Reading a strand-and-loop protein surface: questions on an antibody interface

How does an antibody hold a small, strand-rich surface where greasy patches lie among charged side chains? The nonpolar patches favor close, water-excluding contact, while each lysine or acid needs an opposite charge, a polar partner or open water. A side chain that suits one spot may be wrong a few ångströms away.

The target is the S1 motif domain of small ribosomal subunit protein bS1 from Neisseria meningitidis serogroup B. The binder is an antibody Fv made of VH and VL, each numbered sequentially along its chain. Structures and outcomes alike are computed: each effect is a prediction model's judgment of the interface, and no experiment has confirmed it.

Target sequence: GSLVKGSVKSVDAKGAVIALSDEVEGYLPASEFAADRVEDLTTKLKEGDEVEAVIVTVDRKNRSIKLSVK

Starting binder, the first parent sequence: VH: QVQLKESGPGLVQPSQTLSLTCTVSGFSLTDDGVNWVRQATGRGLEWMGGVDDDGDTDYNSALKSRLTITRDTSKSQVFLKMHSLQSEDTATYYCARVVEFGILPNYAMDAWGQGTTVTVSS VL: DIQMTQSPASLSASLGETVTIECRASEDISFGLAWYQQKPGKSPQLLIYNFDDLHTGVPSRFSGSGSGTQYSLKINSLQSEDVASYFCQHGDSTSFTFGGGTKLELK

Co-folded model of the target and the binder:
């Protein structure tokens, strides 16, 4: 549930990888970007954009973090 | 062409150890992972475990205590060893290539071997 | 571990009909859903990955949909070569789970 900031490292229609720190990345699925469904996330985000999101799930084993902007 | 082929004994006795080999071609084991999946006759698919492109292994929690997966990248082979066989282990055993699709961690098995049938006798 | 519950277990339909197969996850999933086709006597084959992306060579009459815990595979205009068992699968970097399967037959 924590609020974090990061920058878009890569993005495709269904999601984005967000750099949170030097060694930590988060995943932002397109379904978690807005209340209304976004069919192509590349119309909303591009590499380098700053994003503020909430941590939904942390997978310590794989060092992966699921994010939500909603 | 990506190909995977399972080999090993077709008939084993209860309490014995199963040893299977998956021989792959058309890709490097250092590029893509391989899963083992089994299917009892007339039943669904059960993921057993796998080895990823870094050589790390993961196992179905129900099988983990008796299952070991290893590989030899120079021979393009992945091995499955399962101890303490029971009749419930009678199944067709498949190996399959694991591929990540897109930028999110979406994994699926895009190439499968033909399978090898293992019967655990009474 | 995430459990995948698939329904129906079996289904009969006529050529040209539209059929839908359901798959329910035990908790919300955001990625890693795939569908497989297994024709009688053959190995499984990947149909759909990433919820609704068709694998190479898969006819467009197959489509995927869903979100959260509810997902569907749809076959428009059923063909005779679609007689098979269908499995949904959730997979991440460390584990894979299949649904129980749906056996599709022609009437």
């Amino acid at each position: 549930g924590s609020l974090v900031k990061g920058s878009v490292k890569s993005v495709d229609a269904k999601g984005a990888v967000i750099a949170l720190s030097d060694e930590v990345e988060g995943y932002l699925p397109a379904s978690e970007f807005a209340a209304d469904r976004v069919e192509d996330l590349t119309t909303k985000l591009k590499e380098g954009d700053e994003v503020e999101a909430v941590i939904v799930t942390v997978d310590r084993k794989n060092r992966s973090i699921k994010l939500s902007v909603k | 062409q990506v190909q995977l082929k399972e080999s090993g004994p077709g008939l084993v006795q209860p309490s014995q150890t199963l040893s299977l080999t998956c021989t792959v071609s058309g890709f490097s084991l250092t590029d893509d992972g391989v899963n083992w999946v089994r299917q009892a006759t007339g039943r669904g698919l059960e993921w057993m475990g796998g080895v990823d492109d870094d050589g790390d292994t993961d196992y179905n929690s129900a099988l983990k205590s008796r299952l070991t997966i290893t590989r030899d990248t120079s021979k393009s082979q992945v091995f499955l060893k399962m101890h303490s066989l029971q009749s419930e282990d009678t199944a067709t055993y498949y190996c399959a290539r694991v591929v990540e699709f897109g930028i999110l961690p979406n994994y699926a098995m895009d190439a499968w071997g033909q399978g090898t049938t293992v019967t655990v006798s009474s | 571990d995430i459990q995948m519950t698939q329904s129906p277990a079996s289904l009969s339909a006529s050529l040209g009909e539209t059929v839908t197969i359901e798959c329910r996850a035990s908790e919300d999933i955001s990625f890693g859903l795939a569908w497989y086709q297994q024709k009688p006597g053959k190995s499984p084959q990947l149909l759909i990955y990433n919820f609704d992306d068709l694998h190479t060579g898969v006819p467009s009459r197959f489509s995927g949909s869903g979100s959260g815990t509810q997902y569907s595979l749809k076959i428009n205009s059923l063909q005779s070569e679609d007689v098979a068992s269908y499995f949904c699968q959730h997979g991440d970097s460390t584990s894979f789970t299949f649904g129980g399967g749906t056996k599709l037959e022609l009437k």

In the starting model, VH CDR-H3 covers target residues around Val11, Ala16 and Tyr27. VL places Asp52 and Asp53 beside the target's Lys14, and VH Asp58 pairs with its Lys61. Each candidate below changes the parent sequence, which is the best design so far.

1. VL Ser30, in CDR-L1, packs against the target's Pro29 and Lys66 and hydrogen-bonds to Lys66. What does the mutation S30W do here? The modelled interface improves, and Trp30 enters the parent sequence. The new side chain lies against Pro29, Glu32, Val56, Lys66 and Leu67. A large aromatic surface probably gains more from this partly nonpolar patch than serine gains from its hydrogen bond.

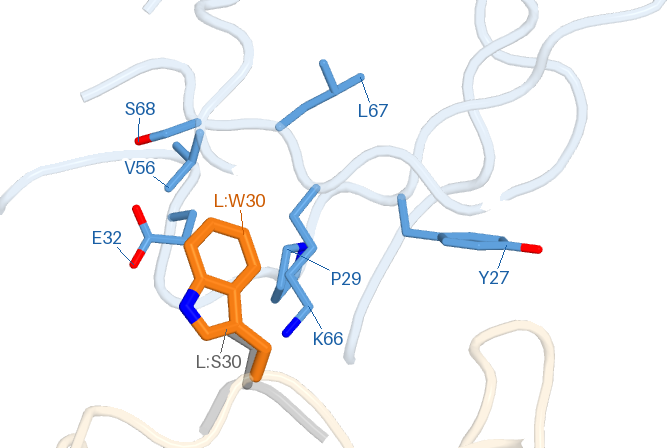
Close-up of VL S30W with the old side chain in gray, the new one in orange and target residues including Pro29, Val56, Lys66 and Leu67 in blue. Here and below, any dashes link polar atoms that lie close in one sampled model; some don't hold up in repeat predictions, and the text doesn't count them.

2. Next door, VL Phe31 packs on the target's Tyr27 and Lys66. Can a smaller, non-aromatic side chain do the same job, as in F31L? By the model, this candidate is far less likely to bind, and the parent sequence stands. Leu31 has no reliably placed contacts. Losing the flat aromatic ring beside Tyr27 and Lys66 is a plausible cause.

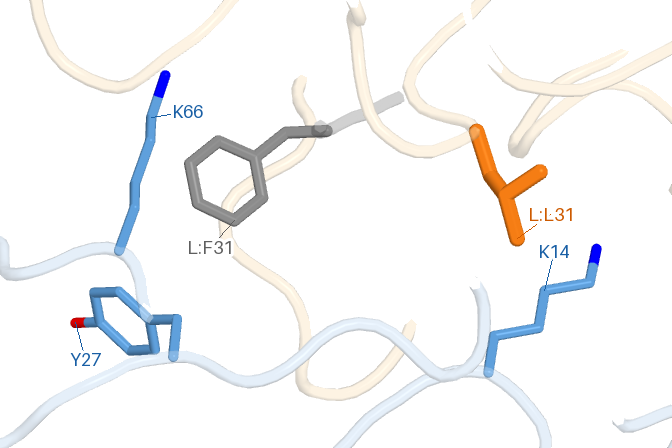
VL F31L laid onto the earlier design's pose, with target residues Lys14, Tyr27 and Lys66.

3. VH Ile103, in CDR-H3, packs on the target's Ser10, Val11, Asp12, Ala16 and Val17. How does this spot take the larger ring of I103F? The mutation is predicted to be severely damaging, so Ile103 stays. The model cannot place Phe103 with confidence; the ring may simply be too bulky for the space isoleucine fills.

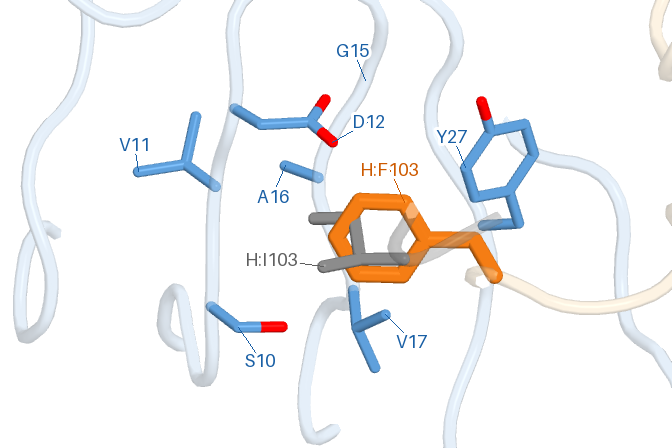
Close-up of VH I103F with target residues including Val11, Asp12, Ala16 and Val17.

4. In VL CDR-L2, the backbone of Asn50 hydrogen-bonds to the target's Lys14, on which the residue also packs, and Asp52 forms a salt bridge with the same lysine. What follows from the paired mutations N50L and D52L? In silico, the candidate underperforms the parent sequence by a wide margin and is dropped. Neither leucine has a dependable modelled position. Leucine cannot replace the negative charge of Asp52 beside a lysine, though the pair leaves each mutation's share unknown.

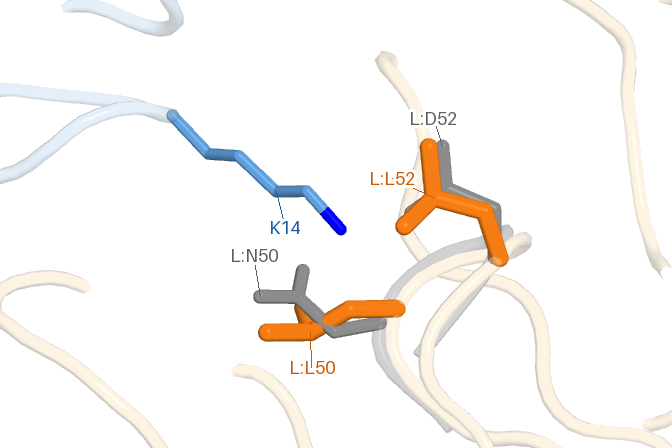
VL N50L and D52L laid onto the earlier design's pose, with target residue Lys14.

5. Two CDR-H3 positions change together: VH Glu100, which has no steady target contact, and VH Leu104, which packs on the target's Gly15, Tyr27 and Pro29. Do E100R and L104M help or hurt? The pair outperforms the parent sequence in silico, and both mutations are carried forward. Met104 keeps leucine's contacts and adds Ala16, while Arg100 only grazes Tyr27 and Ile103 gives up Ala16. Methionine's longer, flexible chain may explain the added reach, but this candidate cannot divide the credit.

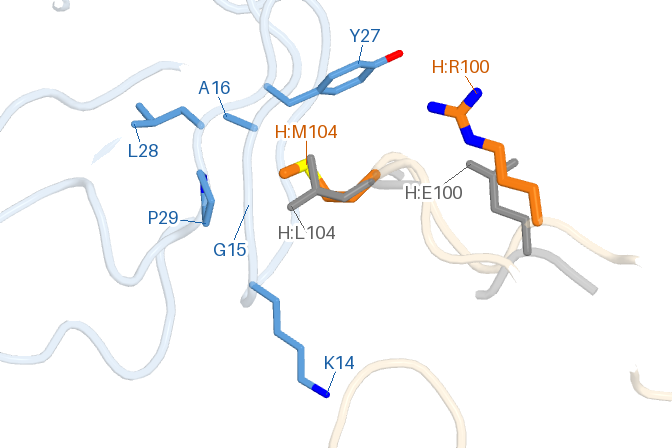
Close-up of VH L104M and E100R with target residues including Gly15, Ala16, Tyr27 and Pro29.

6. VH Pro105 packs on the target's Tyr27, and VL Ser93, in CDR-L3, hydrogen-bonds to its Asn62. What if both change, as P105I and S93N? The modelled interface deteriorates sharply, and the parent sequence is kept. Neither new residue is placed with confidence. Isoleucine lacks proline's rigid ring, which may matter in this loop, but the two effects cannot be separated.

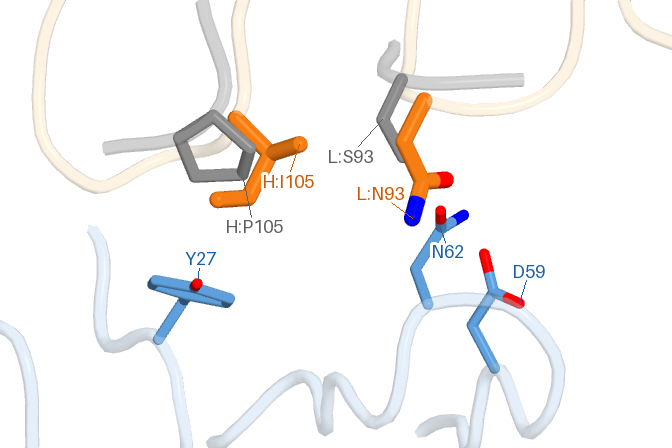
VH P105I and VL S93N laid onto the earlier design's pose, with target residues Tyr27, Asp59 and Asn62.

7. VL Asn50 returns alone, its backbone still hydrogen-bonded to the target's Lys14. Is there room for a long positive side chain, as in N50R? The model rates this candidate less likely to bind, and Asn50 remains. Arg50 does gain a salt bridge with the target's Asp12, but it also sits near the like-charged Lys14, and VL Phe31 loses Tyr27 and Lys66. That repulsion probably offsets the new pairing.

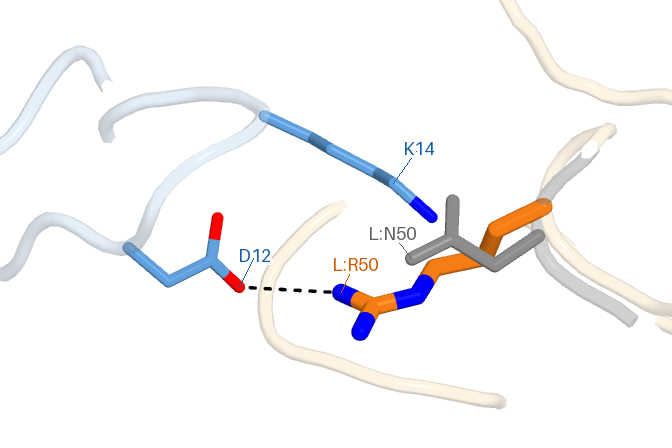
Close-up of VL N50R with target residues Asp12 and Lys14.

8. VL Ser93 also gets a test of its own, against the same hydrogen bond to the target's Asn62. Does the longer amide of S93Q change the picture? Hardly: the mutation is predicted to be tolerated, with no clear gain or loss, and the parent sequence stays as it is. Gln93 makes no steady target contact, and VL Thr94 no longer packs on Lys61. This suggests the serine's hydrogen bond contributes little by itself.

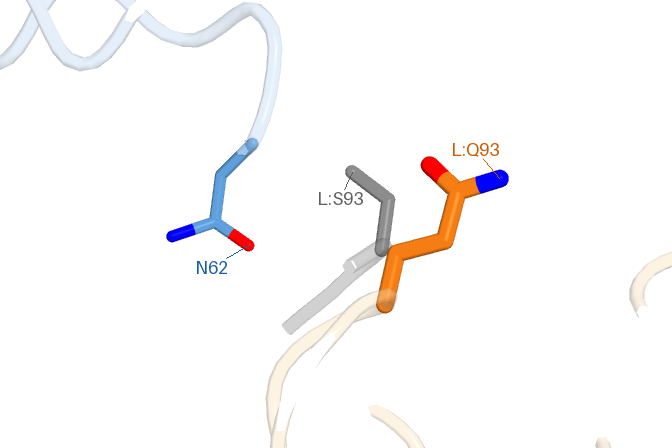
Close-up of VL S93Q with target residue Asn62.

9. VH Ile103 now packs on the target's Ser10, Val11, Asp12 and Val17. What does moving the branch along the side chain do, as in I103L? The mutation is predicted to be advantageous, and Leu103 joins the parent sequence. It keeps Ser10, Val11 and Asp12, loses Val17, and its backbone hydrogen-bonds to Asp12. Elsewhere, VL Thr94 gains a hydrogen bond to Asn62, while VH Asp58 loses its salt bridge with Lys61. Leucine's different shape may seat the loop better, but the mixed contacts do not settle it.

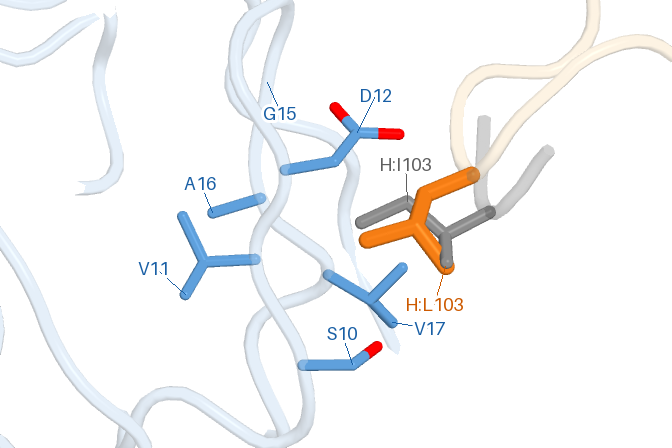
Close-up of VH I103L with target residues including Ser10, Val11, Asp12 and Val17.

10. VH Asp58, in CDR-H2, is now only marginally in contact with the target's Lys61. Does its charge still count when D58N removes it? Apparently so, since the modelled interface deteriorates and Asp58 is retained. Asn58 has no steady target contact, and VL Thr94 stops packing on Asn62. A negative charge near a lysine may help even without a close salt bridge.

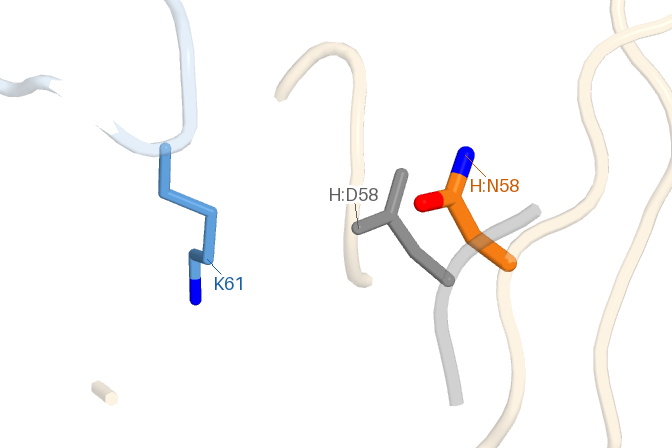
Close-up of VH D58N with target residue Lys61.

11. VL Asp92, in CDR-L3, hydrogen-bonds to the target's Asn62 and packs on it, yet lies near the like-charged Asp59. Would the reversed charge of D92K suit the site? By the model, the candidate is much less likely to bind, and it is set aside. Lys92 gains the expected salt bridge with Asp59 but loses the hydrogen bond to Asn62, and VL Phe31 loses Tyr27 and Lys66. Those losses probably outweigh the better charge match.

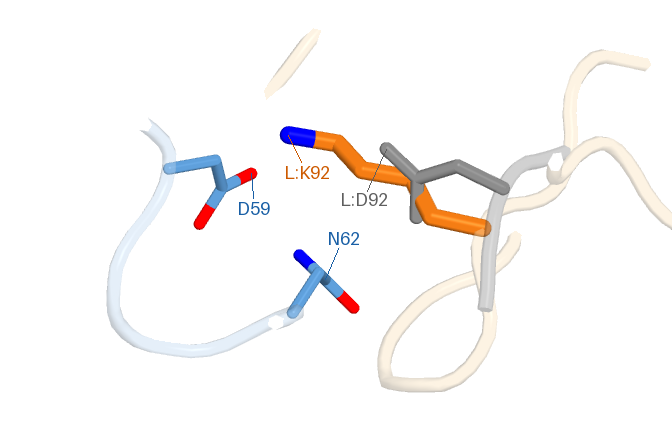
Close-up of VL D92K with target residues Asp59 and Asn62.

12. VH Met104 packs on the target's Gly15, Ala16 and Tyr27, while VL Thr94 packs on Lys61 and Asn62 and hydrogen-bonds to Asn62. What happens under M104L plus T94D? In silico the pair underperforms, and the parent sequence is unchanged. Leu104 trades Ala16 for Pro29, and Asp94 has only slight contact with Asn62. Contacts weaken at both positions, so the cause stays open here.

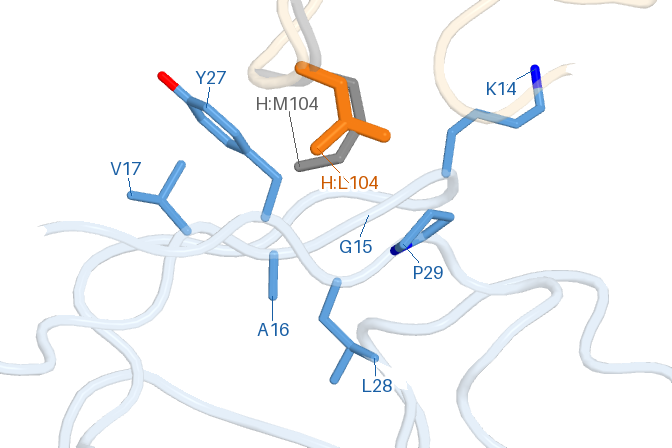
Close-up of VH M104L, from the candidate that also carries VL T94D, with target residues including Gly15, Ala16, Tyr27 and Pro29.

13. What, then, does T94D do alone, given threonine's contacts with the target's Lys61 and Asn62? The model sees practically no difference, so the mutation counts as tolerated but is not adopted. Asp94 keeps a hydrogen bond to Asn62 and loses the packing. The surviving polar contact may be enough at this position.

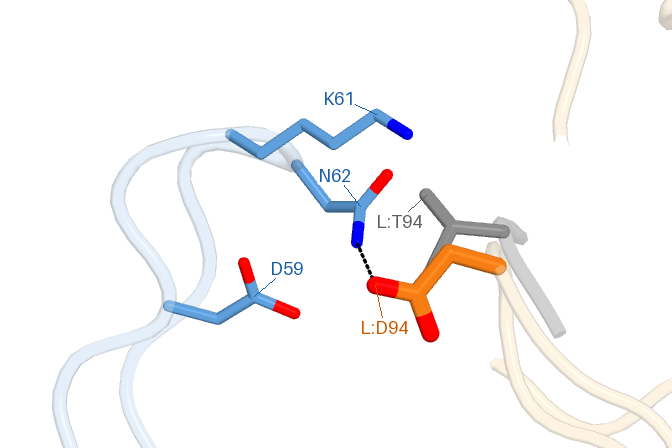
Close-up of VL T94D with target residues Asp59, Lys61 and Asn62.

14. And M104L alone, where methionine packs on the target's Gly15, Ala16 and Tyr27? This mutation is predicted to be strongly damaging, and Met104 stays. Leu104 again reaches Gly15, Tyr27 and Pro29 but not Ala16. Contact with Ala16 is the visible difference, and methionine's length probably provides it.

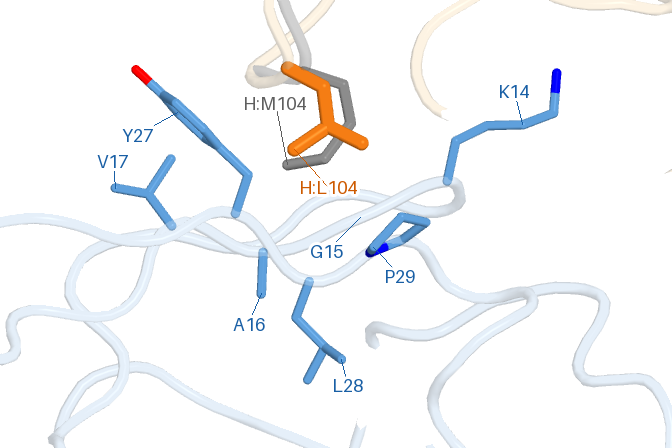
Close-up of VH M104L with target residues including Gly15, Ala16, Tyr27 and Pro29.

15. VL Trp30 covers the target's Pro29, Glu32, Val56, Lys66 and Leu67, and VL Asp52 holds a salt bridge with Lys14. How does the site respond to W30E with D52Y? The modelled interface deteriorates severely, and neither mutation is kept. Glu30 pairs with Lys66 but sits near the like-charged Glu32, and Tyr52 finds no steady target contact. Lost nonpolar cover and a lost salt bridge could both contribute; the pair does not say which matters more.

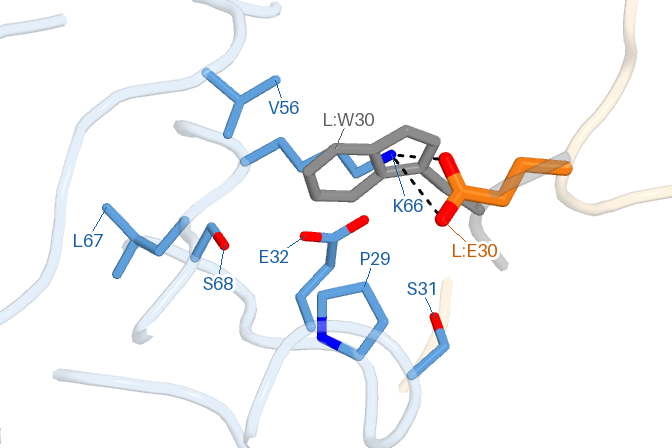
Close-up of VL W30E, from the candidate that also carries VL D52Y, with target residues including Pro29, Glu32, Val56, Lys66 and Leu67.

16. VH Gly102, in CDR-H3, makes only slight contact with the target's Asp12. Can a bulkier residue sit there, as in G102L? The candidate falls far behind the parent sequence in silico, and Gly102 is kept. Leu102 has no trustworthy position, so contacts explain little. The loop may need glycine's small size or flexibility.

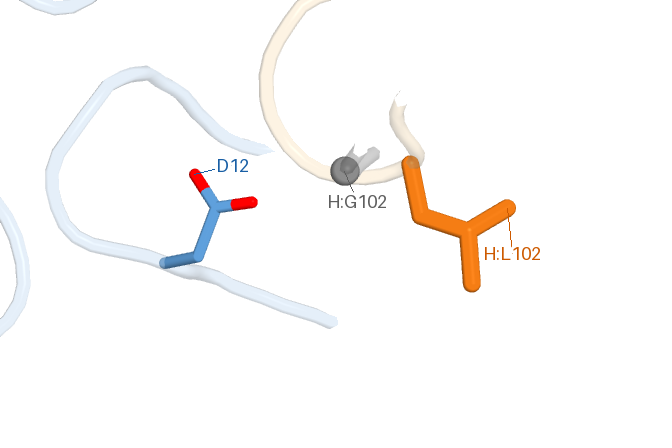
VH G102L laid onto the earlier design's pose, with target residue Asp12.

17. VL Asp92 still hydrogen-bonds to the target's Asn62 while lying near Asp59. Does a small, neutral side chain ease that tension, as in D92S? The mutation is predicted to be highly damaging, and Asp92 remains. Ser92 scarcely meets Asn62, and VL Phe31 again loses Tyr27 and Lys66. As with lysine, losing the aspartate's hold on Asn62 seems to cost more than relieving the repulsion gains.

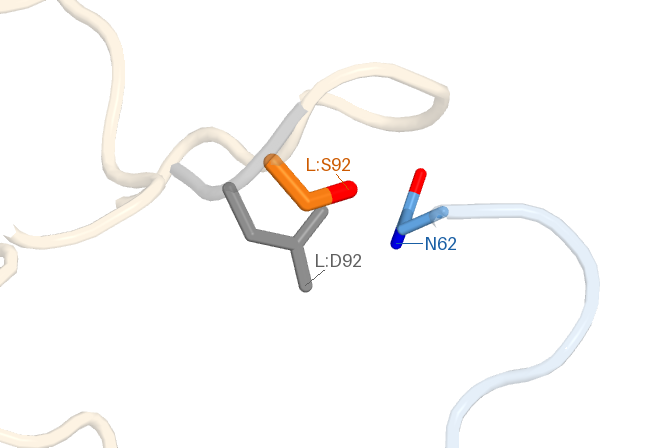
Close-up of VL D92S with target residue Asn62.

The best design overall is the parent sequence that emerges from candidate 9. It carries VL S30W and VH E100R, I103L and L104M, and it is predicted to be far better than the starting binder, with moderate confidence in the modelled interface.

Final binder: VH: QVQLKESGPGLVQPSQTLSLTCTVSGFSLTDDGVNWVRQATGRGLEWMGGVDDDGDTDYNSALKSRLTITRDTSKSQVFLKMHSLQSEDTATYYCARVVRFGLMPNYAMDAWGQGTTVTVSS VL: DIQMTQSPASLSASLGETVTIECRASEDIWFGLAWYQQKPGKSPQLLIYNFDDLHTGVPSRFSGSGSGTQYSLKINSLQSEDVASYFCQHGDSTSFTFGGGTKLELK

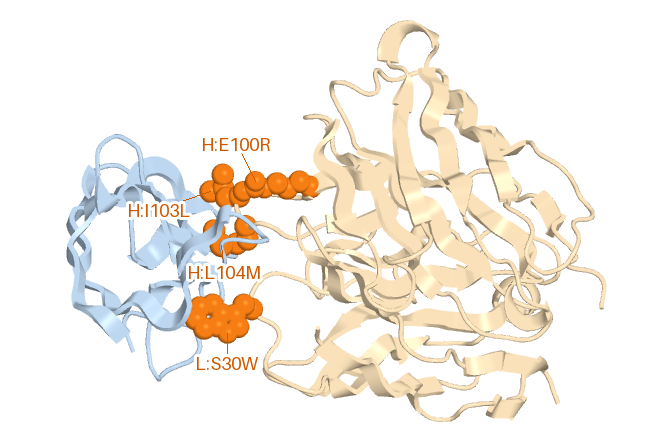
The whole final complex, with the target in pale blue, the binder in pale orange and the side chains that differ from the start as orange spheres.

What does this target want from a binder? Along Ser10 to Ala16 and at Tyr27, the predictions favor a close-fitting nonpolar CDR-H3: leucine at VH 103, where isoleucine is weaker and phenylalanine far worse, and methionine rather than leucine at VH 104. Glycine at VH 102 is best left alone. Proline at VH 105 looks worth keeping, though it is tested only within a pair, and the value of Arg100 is never isolated.

Around Pro29, Val56 and Lys66, the predictions favor broad aromatic cover, with tryptophan at VL 30 and phenylalanine at VL 31. Near Lys14, acids at VL 52 and 53 fit the charge, but position 52 changes only alongside others and 53 is never tested. An added positive charge at VL 50 is best avoided. Asp58 of VH is worth keeping near Lys61.

At Asn62, VL Asp92 matters most among the positions tested, while VL 93 and 94 tolerate the single changes tried. The broader caution is that a new salt bridge, as with N50R or D92K, does not guarantee a better predicted interface when it costs contacts already in place.